# Nanobody side chains on an acidic helical face of an ankyrin repeat protein

The target is an ankyrin repeat protein from a sordariomycete fungus, possibly one domain of a longer chain. Ankyrin repeats are pairs of stacked helices, and many proteins of this family work by binding other proteins.

Target sequence: MADLRNGPEQDQEHEGAKPSELIIEACRRNNTELLNSVIEECSSPEAAAKLLNEARSVLGNYAYHEAAANGHYEIIDLLLDQEGFECDPINKREGDTPLHSAVRWVNEQGSENQEYGISLIDMMLEAGSDPKIRNKAKLKAADLVNPRNTELRDLIQKAEYVLQNQGDFIDAEEEEDEGPTGSNSDSDFDEEPTNGKKR

The binder is a nanobody, a single antibody domain that meets its target mostly through three loops, CDR1, CDR2 and CDR3. Its residues are numbered sequentially along the chain shown, not by an antibody scheme.

Starting nanobody: QVQLQESGGGLVQAGGSLRLSCAASGTTLSSNANGWYRQAPGKERELVAGIRIGGTTNYADSVKSRFTISRDNAKNTVYLQMNSLKPEDTAVYYCAAFDPRNGGTYYWGQGTQVTVSS

Folding the sequences together gives this model.
């Protein structure tokens, strides 16, 4: 039986376990040690990113979806640290990005996990997750947010607004922004949902 | 090990201004979500202003446009500039930091009293 590439070195965990199965397991369990061991066996950072981007569960979730669906900050941080890692793969069942999966996870948490959930989503957005992608139900990640969680919805919608008004980060005045005028993006609505009758 | 130290509270007349500071040791504030909370007598502690790891800010409705949170990463310090103070802003103000790693941990300062006299 051929395990492509490096064969027996993977036997220390399971005979026959494929690197993609180990990656999915690490992402489900927040096992950073296991994930690092798989990455370290790759011949280059590019090979590692390719393997991480291609790994899928039998249900069609990518590694990032598995980490996000379980709310695993440390694994996501490690994944995003890999140059070339893709932020917006689409899973098979829902058509979700990992950002959608993370929002679903936050919706299931109690208030004691509010700051953790916000920090998780903030990290994903800062790393380049596109909050405007719609799943099969035609919903953006912000559309999934529990209505009472106005802080999370505002965070995601502000990221949507920044992308829309700055055309792929062309010359943003940073978020400290209110300073000079620039454009209408300086008056973005990060406060209450005033539904922004912009102009 | 992690220590947050507030300063800048005190007594001020209505309409006045105060600037609260929170210096941290034992952690890097830029790796945490940071916030100012307040607790008035007989009330529950409430979030006043927050600044996320990525720098995005949020405010309670009661303080919008009057209060500004900021962070100086070089000094490992977070600030709350409070303008146009009202008697109902009277409370103990607490600095907080939230580290999302290892399941999430809050760190709290000891609090500083702000009293706004009419």
């Amino acid at each position: 039986m051929a395990d492509l590439r490096n064969g027996p070195e993977q036997d220390q965990e399971h005979e026959g376990a494929k690197p993609s199965e180990l990656i999915i397991e690490a992402c489900r369990r927040n096992n950073t040690e296991l994930l690092n061991s798989v990455i370290e066996e790759c011949s280059s950072p590019e090979a590692a990113a390719k393997l991480l981007n291609e790994a899928r569960s039998v249900l069609g979730n990518y590694a990032y979806h598995e980490a996000a669906a379980n709310g695993h900050y440390e694994i996501i941080d490690l994944l995003l640290d890999q140059e070339g890692f893709e932020c917006d793969p689409i899973n098979k069942r829902e058509g979700d990005t990992p950002l959608h999966s993370a929002v679903r996870w936050v919706n299931e948490q109690g208030s004691e996990n509010q700051e953790y959930g916000i920090s998780l989503i903030d990290m994903m957005l800062e790393a380049g997750s596109d909050p405007k992608i719609r799943n099969k139900a035609k919903l953006k990640a912000a559309d999934l947010v529990n209505p009472r969680n106005t802080e999370l919805r505002d965070l995601i919608q502000k990221a949507e607004y920044v992308l829309q008004n700055q055309g792929d980060f062309i010359d943003a005045e940073e978020e400290e922004d209110e300073g000079p005028t620039g454009s209408n993006s300086d008056s973005d609505f990060d406060e209450e949902p005033t539904n922004g009758k912009k102009r | 090990q992690v220590q947050l130290q507030e300063s800048g509270g005190g007594l001020v007349q209505a309409g006045g201004s105060l600037r609260l500071s929170c210096a941290a040791s034992g952690t890097t504030l830029s790796s945490n979500a940071n916030g100012w909370y307040r607790q008035a007598p007989g009330k529950e502690r409430e979030l006043v202003a927050g600044i996320r790891i990525g720098g995005t800010t949020n405010y309670a409705d009661s303080v919008k446009s009057r209060f500004t949170i900021s962070r100086d990463n070089a000094k490992n310090t977070v600030y709350l500039q409070m303008n146009s103070l009202k008697p109902e802003d009277t409370a103990v103000y607490y600095c907080a930091a939230f580290d999302p790693r290892n399941g999430g941990t809050y760190y709290w300062g000891q609090g500083t009293q702000v009293t706004v006299s009419s």

The site lies on helices and poses a mixed chemical problem. Much of it is acidic: Glu74, Asp77, Glu115, Asp122, Glu126 and Glu151 all carry negative charge. Between them lie greasy or aromatic patches, namely Tyr73, Tyr116, Ile118, Met123 and Leu155, with Lys158 as a lone positive charge. A binder must cover the patches without leaving the acids unsatisfied or facing more negative charge. In the starting nanobody, Arg52 in CDR2 formed a salt bridge with the target's Glu151 and lay against Ile118, while Thr56 rested on Lys158. CDR3 supplied the rest: Phe98, Pro100, Arg101, Asn102 and Tyr106 all touched the target.

Everything below, structures and outcomes alike, is computed: a structure prediction model's interface score, not a laboratory assay, decided how each mutant was judged. Each mutant was compared with the running best, which at first was the starting nanobody.

1. The first mutant carried A33D in CDR1. Ala33 was a small, uncharged residue that made only slight contact with the target's Glu115 and Ser119. The replacement put a negative charge there. Predicted binding was far weaker, and the running best stayed as it was. The model could no longer place the nanobody with confidence, so there were no new contacts to read. A likely reason is repulsion between Asp33 and the target's Glu115, which carry the same charge.

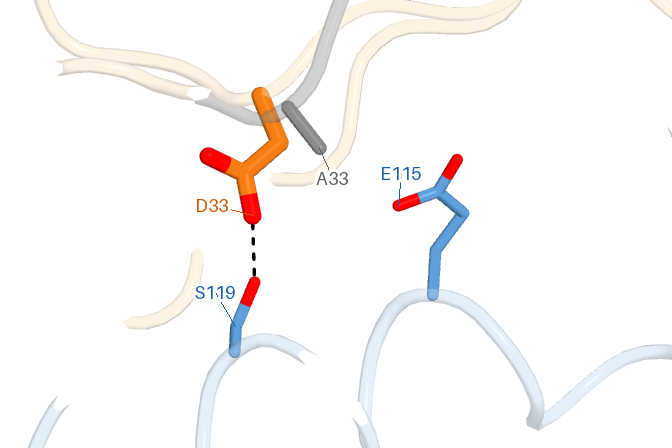
A33D, with the old side chain in gray, the new one in orange and the target's Glu115 and Ser119 in blue. In every panel, a dashed line is a polar contact in that particular model; some don't hold up in repeat predictions, and the text doesn't count them.

2. The next mutant carried F98N in CDR3. Phe98 laid its aromatic ring against the target's Glu115 and Tyr116, and asparagine is smaller and polar. The replacement was predicted to impair binding severely, and it was not kept. No reliable placement came out of the prediction. Asparagine probably could not replace the nonpolar surface that the ring had offered to Tyr116.

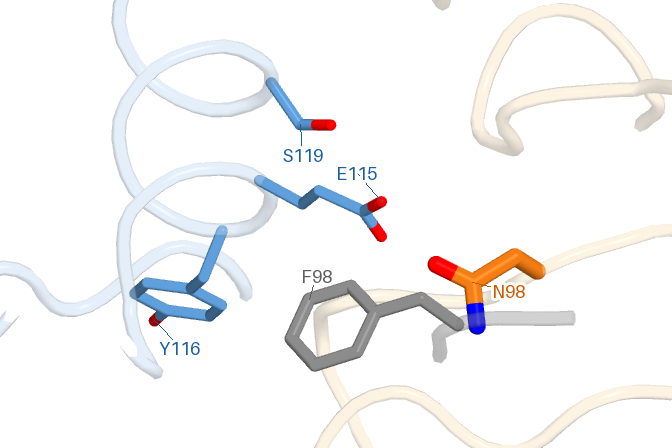
F98N, shown with the target's Glu115, Tyr116 and Ser119.

3. Here the replacement was G103F, also in CDR3. Gly103 has no side chain and only grazed the target's Glu74 and Tyr116, so phenylalanine brought a large ring into a place where there had been none. This mutant ranked far lower than the running best, which was left unchanged. The predicted complex lost its definition. The ring was probably too bulky for a spot where the loop already ran close to the target.

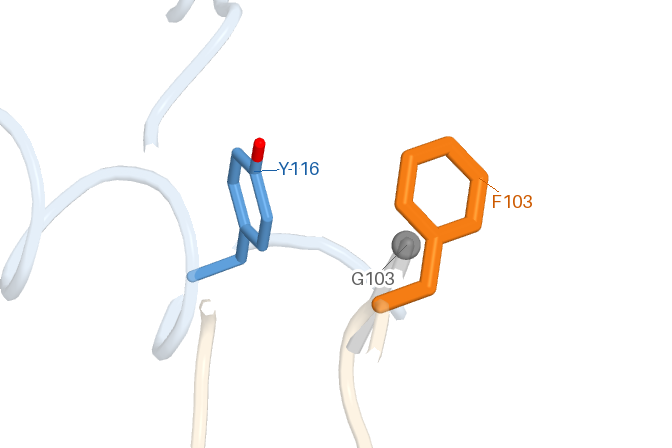
G103F, shown with the target's Tyr116.

4. One residue further along CDR3, the replacement was G104V. Gly104 made light contact with the target's Tyr116, and valine added a compact, branched, nonpolar side chain. Predicted binding was again far weaker, so the starting nanobody remained the running best. The model offered no trustworthy position for the mutant. Added bulk is the simplest explanation, though glycine also allows backbone shapes that valine does not, and the contacts cannot separate the two.

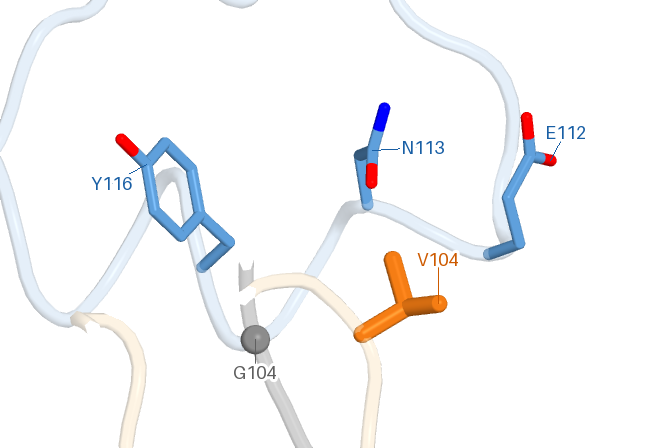
G104V, laid onto the earlier design's pose, with the target's Glu112, Asn113 and Tyr116.

5. This mutant combined three CDR3 replacements: P100L, R101Y and G104D. Pro100 had rested on the target's Tyr73 and Ser119, Arg101 on Tyr73, and Gly104 lightly on Tyr116. The changes brought in a flexible greasy chain, an aromatic ring and a negative charge. Together they were predicted to impair binding by a wide margin, and none was carried forward. The pose was too uncertain to show what any of the new side chains did. The loss belongs to the combination, and this mutant alone cannot say which replacement caused it.

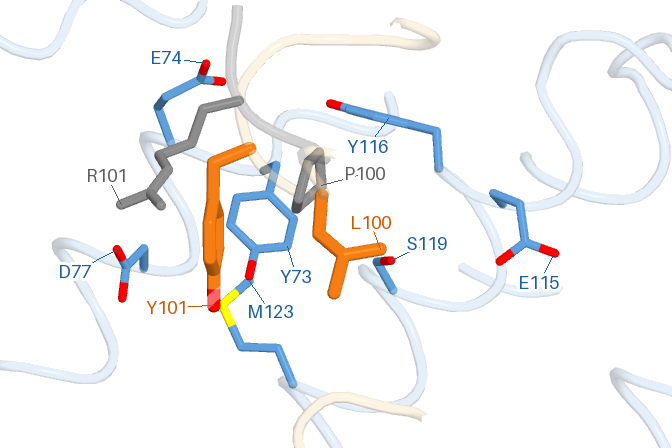
P100L and R101Y, laid onto the earlier design's pose, with target residues including Tyr73, Glu74, Asp77 and Tyr116.

6. Another CDR3 triple followed: F98W, R101H and N102G. Phe98 touched the target's Glu115 and Tyr116, and Arg101 lay on Tyr73. Asn102 gave a hydrogen bond to Glu74 through its backbone, not its side chain. Tryptophan kept an aromatic ring at 98 but enlarged it, histidine shortened the side chain at 101, and glycine removed the one at 102. The mutant ranked far below the running best and was set aside. Once more the model did not commit to a binding position. The contacts do not reveal which replacement did the damage.

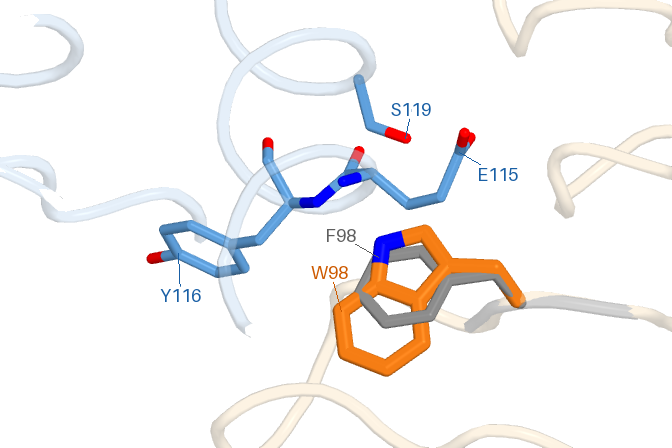
F98W, laid onto the earlier design's pose, with the target's Glu115, Tyr116 and Ser119.

7. The replacement now moved to CDR2: G54Y. Gly54 came close to the target's Asp122 and Glu126 but had no side chain to offer them. Tyrosine supplied a large ring with a hydroxyl group at its tip. Predicted binding was far stronger, and this mutant became the running best. The pose shifted, and Tyr54 now lay against Asp122, Met123 and Glu126. The gain probably came from the ring covering surface, Met123 included, that glycine had left bare.

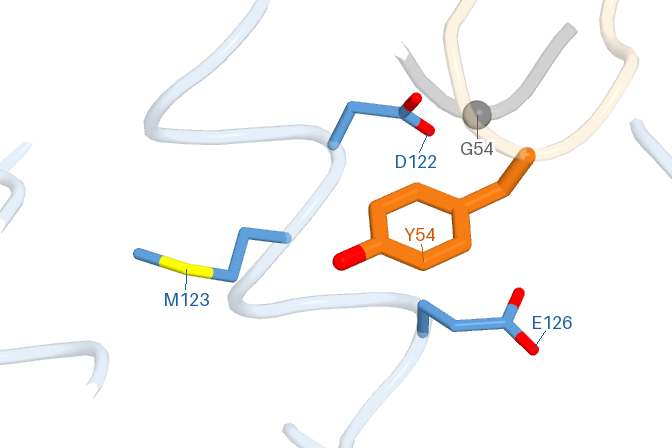
G54Y, shown with the target's Asp122, Met123 and Glu126.

8. On that background came R101Y in CDR3, this time alone. Arg101 had lain against the target's Tyr73. Tyrosine gave up the positive charge, a possible cost beside so many acids, and offered an aromatic ring instead. The replacement was predicted to improve binding, by a plain margin, and was carried forward. The pose moved again. Tyr101 now touched Tyr73 and Glu74 and formed a hydrogen bond to Asp77. A ring to set against Tyr73 and a hydroxyl for an acid may together have been worth more than the lost charge.

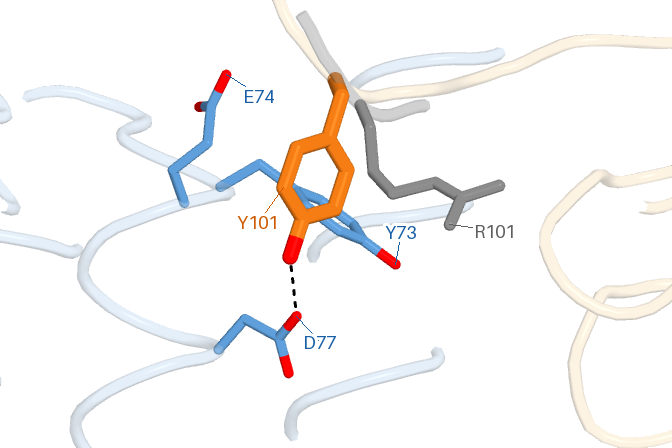
R101Y, shown with the target's Tyr73, Glu74 and Asp77.

9. The next mutant returned to Gly103 with G103T. The glycine still sat lightly against the target's Glu74 and Tyr116, and threonine is much smaller than the phenylalanine tried earlier, as well as partly polar. Even so, predicted binding fell far below that of the running best, which was retained. No dependable pose emerged. Since a modest side chain fared as badly as a large one, position 103 probably has little room for any side chain.

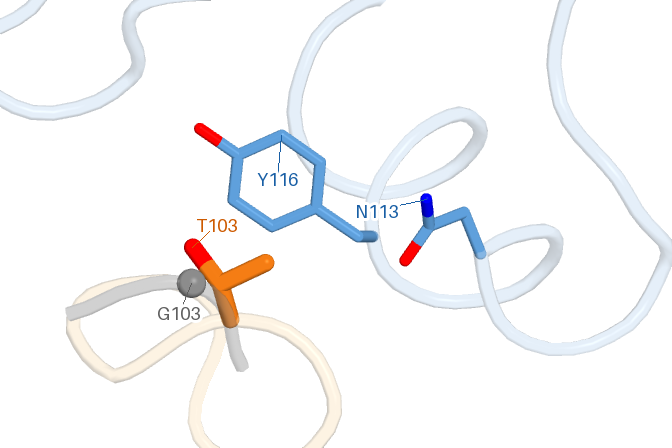
G103T, laid onto the earlier design's pose, with the target's Asn113 and Tyr116.

10. This mutant joined A33D in CDR1, R52L in CDR2 and Y106W in CDR3. Ala33 barely met the target's Glu115 and Ser119. Arg52 lay on Ile118 and Asp122 and held a salt bridge with Glu151, and Tyr106 rested on Glu115. The set added a negative charge, removed a positive one and enlarged a ring. It ranked far lower, and the running best did not change. The model lost confidence in how the two proteins met. The net shift toward negative charge suits an acidic surface poorly and may have contributed, but the three effects cannot be separated here.

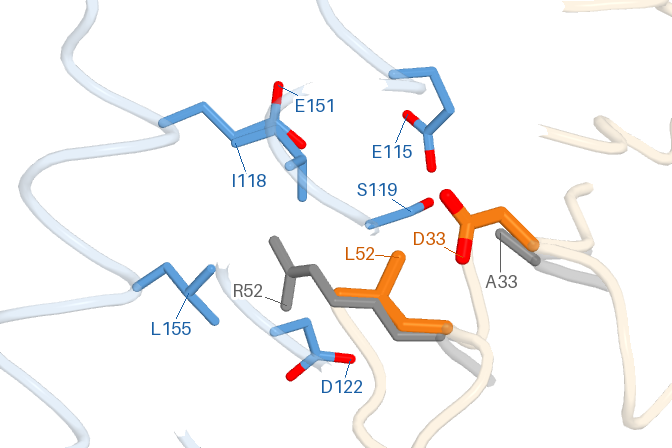
R52L and A33D, laid onto the earlier design's pose, with target residues including Glu115, Ile118, Ser119 and Glu151.

11. In CDR1, the replacement was T28S. Thr28 had no lasting contact with the target, and serine differs from it only by the loss of a methyl group. Predicted binding was essentially unchanged, so the running best was kept. The pose shifted somewhat, but Ser28 made no lasting contact either. A small change away from the interface would be expected to matter little.

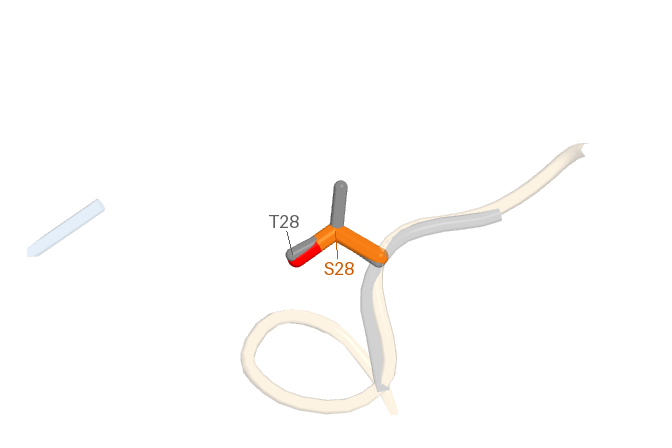
T28S, with the old binder laid onto the new pose; no target residue is close enough to be drawn.

12. Y54F tested the tyrosine gained earlier in CDR2. Tyr54 lay against the target's Asp122, Met123 and Glu126, and phenylalanine keeps the ring while removing only the hydroxyl. The mutant ranked level with the running best and did not displace it. Despite a shift in pose, Phe54 touched the same three residues. The ring therefore seems to do most of the work at this position, with the hydroxyl adding little.

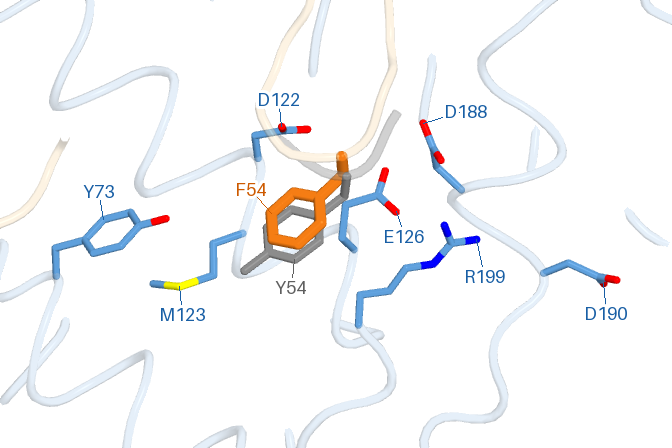
Y54F, shown with target residues including Asp122, Met123 and Glu126.

13. Here A33D and R52L appeared together again, now with N58R in CDR2. Ala33 and Arg52 had the contacts described for the earlier triple, including the salt bridge from Arg52 to the target's Glu151. Asn58 had no steady contact. In effect, the set removed a positive charge at 52, placed one at 58 and added a negative one at 33. Predicted binding was stronger, by a plain margin, and all three replacements were carried forward. The pose shifted. Arg58 formed salt bridges with both Glu115 and Glu151, while Leu52 kept the contacts with Ile118 and Asp122. Asp33 made a hydrogen bond to Ser119 and lay against Glu115 despite their like charges. Tyr54 lost its contact with Asp122, and Pro100 its contact with Ser119. Arg58 may offset the repulsion around Glu115 and take over the role Arg52 had at Glu151, but the gain belongs to the set.

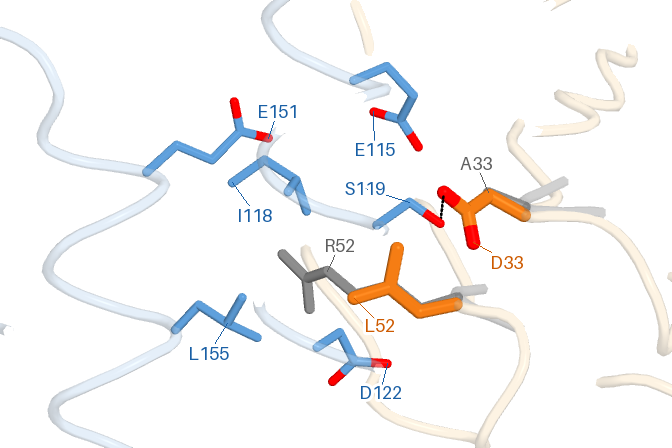
R52L and A33D, shown with target residues including Glu115, Ile118, Ser119, Asp122 and Glu151.

14. This mutant combined Y54Q in CDR2 with Y101N and G103L in CDR3. Tyr54 now lay on the target's Met123 and Glu126. Tyr101 touched Tyr73 and Glu74 and hydrogen-bonded to Asp77, and Gly103 had its usual slight contact with Glu74 and Tyr116. The replacements removed two aromatic rings and filled a glycine position. They were predicted to impair binding heavily, and the running best stood. No settled arrangement of the complex was found. Losing both rings may well have hurt, but the contacts do not divide the blame.

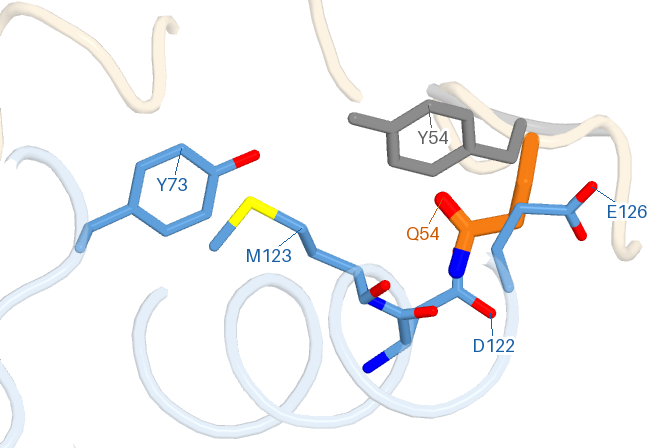
Y54Q, laid onto the earlier design's pose, with the target's Tyr73, Asp122, Met123 and Glu126.

15. The next set was Y54V and R58T in CDR2 with Y106R in CDR3. Tyr54 covered the target's Met123 and Glu126, Arg58 held its salt bridges with Glu115 and Glu151, and Tyr106 rested on Glu115. Arginine at 106 might look attractive beside an acid, while the other two replacements gave up a ring and a positive charge. The mutant ranked far lower and was dropped. The prediction left the position of the nanobody unresolved. Removing the charge that faced two acids is a plausible contributor, though not an isolated cause.

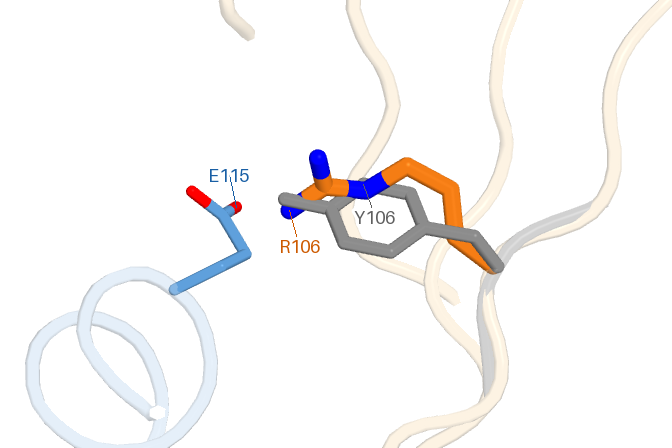
Y106R, laid onto the earlier design's pose, with the target's Glu115.

16. P100S changed CDR3 by a single residue. Pro100 lay against the target's Tyr73, and serine is smaller, more polar and less restraining on the backbone. Predicted binding was far weaker, and the proline was retained. The pose shifted, and Ser100 had no lasting contact with the target. Serine probably lacked both the nonpolar surface for Tyr73 and the stiffness that proline gives a loop.

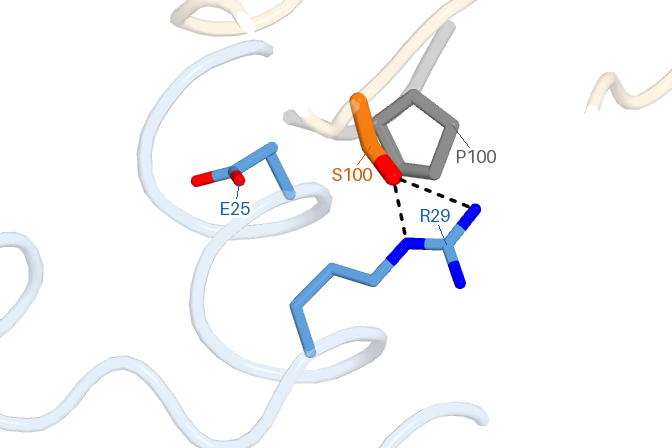
P100S, with the old binder laid onto the new pose and the target's Glu25 and Arg29 drawn.

17. N102F altered the neighboring CDR3 residue. Asn102 held its hydrogen bond to the target's Glu74 through its backbone, a group that phenylalanine also has, so the replacement mainly exchanged a modest polar side chain for a large ring. It was predicted to impair binding greatly, and Asn102 was kept. The nanobody shifted, the hydrogen bond disappeared, and Phe102 found no steady contact of its own. The bulky ring may have kept the loop from its earlier position.

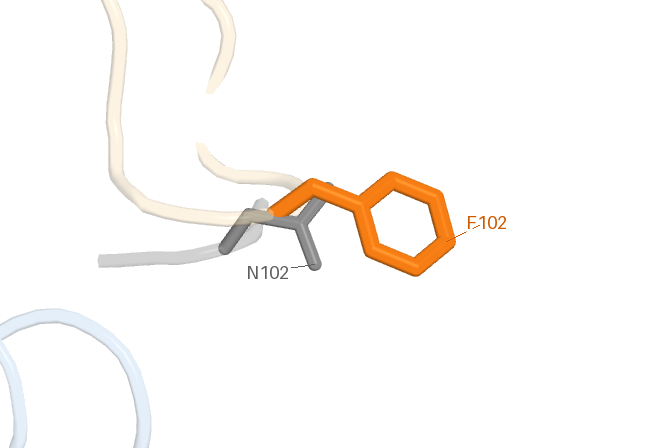
N102F, with the old binder laid onto the new pose; no target residue is close enough to be drawn.

The best design overall was therefore the mutant that combined A33D, R52L and N58R with the earlier G54Y and R101Y. It ranked far higher than the starting nanobody, and its predicted interface was a confident one.

Final nanobody: QVQLQESGGGLVQAGGSLRLSCAASGTTLSSNDNGWYRQAPGKERELVAGILIYGTTRYADSVKSRFTISRDNAKNTVYLQMNSLKPEDTAVYYCAAFDPYNGGTYYWGQGTQVTVSS

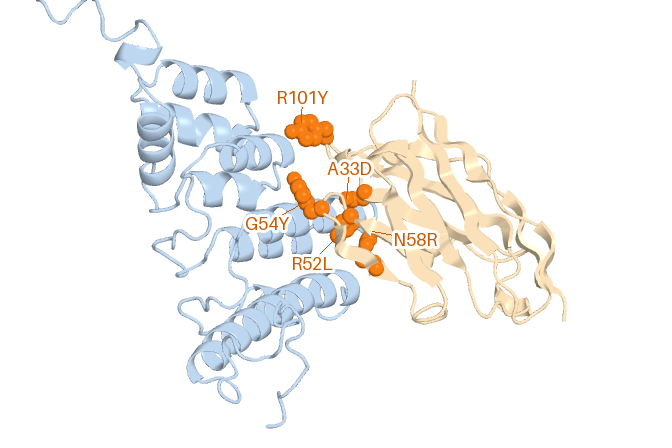
The whole final complex, with the target in pale blue, the binder in pale orange and the side chains that differ from the start as orange spheres.

**What this target wants from a binder**

The predictions favor a nanobody that covers the greasy patches with rings and answers the acids with well-placed charge or hydrogen bonds. In CDR2, position 54 wants an aromatic ring over the target's Met123 and Glu126, and tyrosine and phenylalanine served about equally. In CDR3, position 101 favors tyrosine, which meets Tyr73 and Glu74 and hydrogen-bonds to Asp77. Phe98 is best kept for its contact with Glu115 and Tyr116: asparagine failed alone, and tryptophan was tried only in a losing combination.

Pro100 and Asn102 also deserve to stay, the first for its contact with Tyr73 and the second for the backbone hydrogen bond to Glu74. Glycine is favored at 103, where every side chain tried, alone or in combination, went with a large loss. The same holds at 104, though only valine was tested there by itself. Tyr106 touches Glu115, but its replacements were never tested alone, so its importance remains open.

Charge needs the most care. Arginine at 58 can reach both Glu115 and Glu151, which may be what lets leucine sit at 52 and aspartate at 33. Those three replacements succeeded only as a set, so their separate worth is unknown. Aspartate at 33 without Arg58 is best avoided, since it fared badly both alone and in the combination that lacked that arginine. More broadly, the predictions advise against adding bulk to the tight glycine positions of CDR3, trading away the rings at 54 and 98, or placing negative charge near Glu115 with no positive charge to balance it.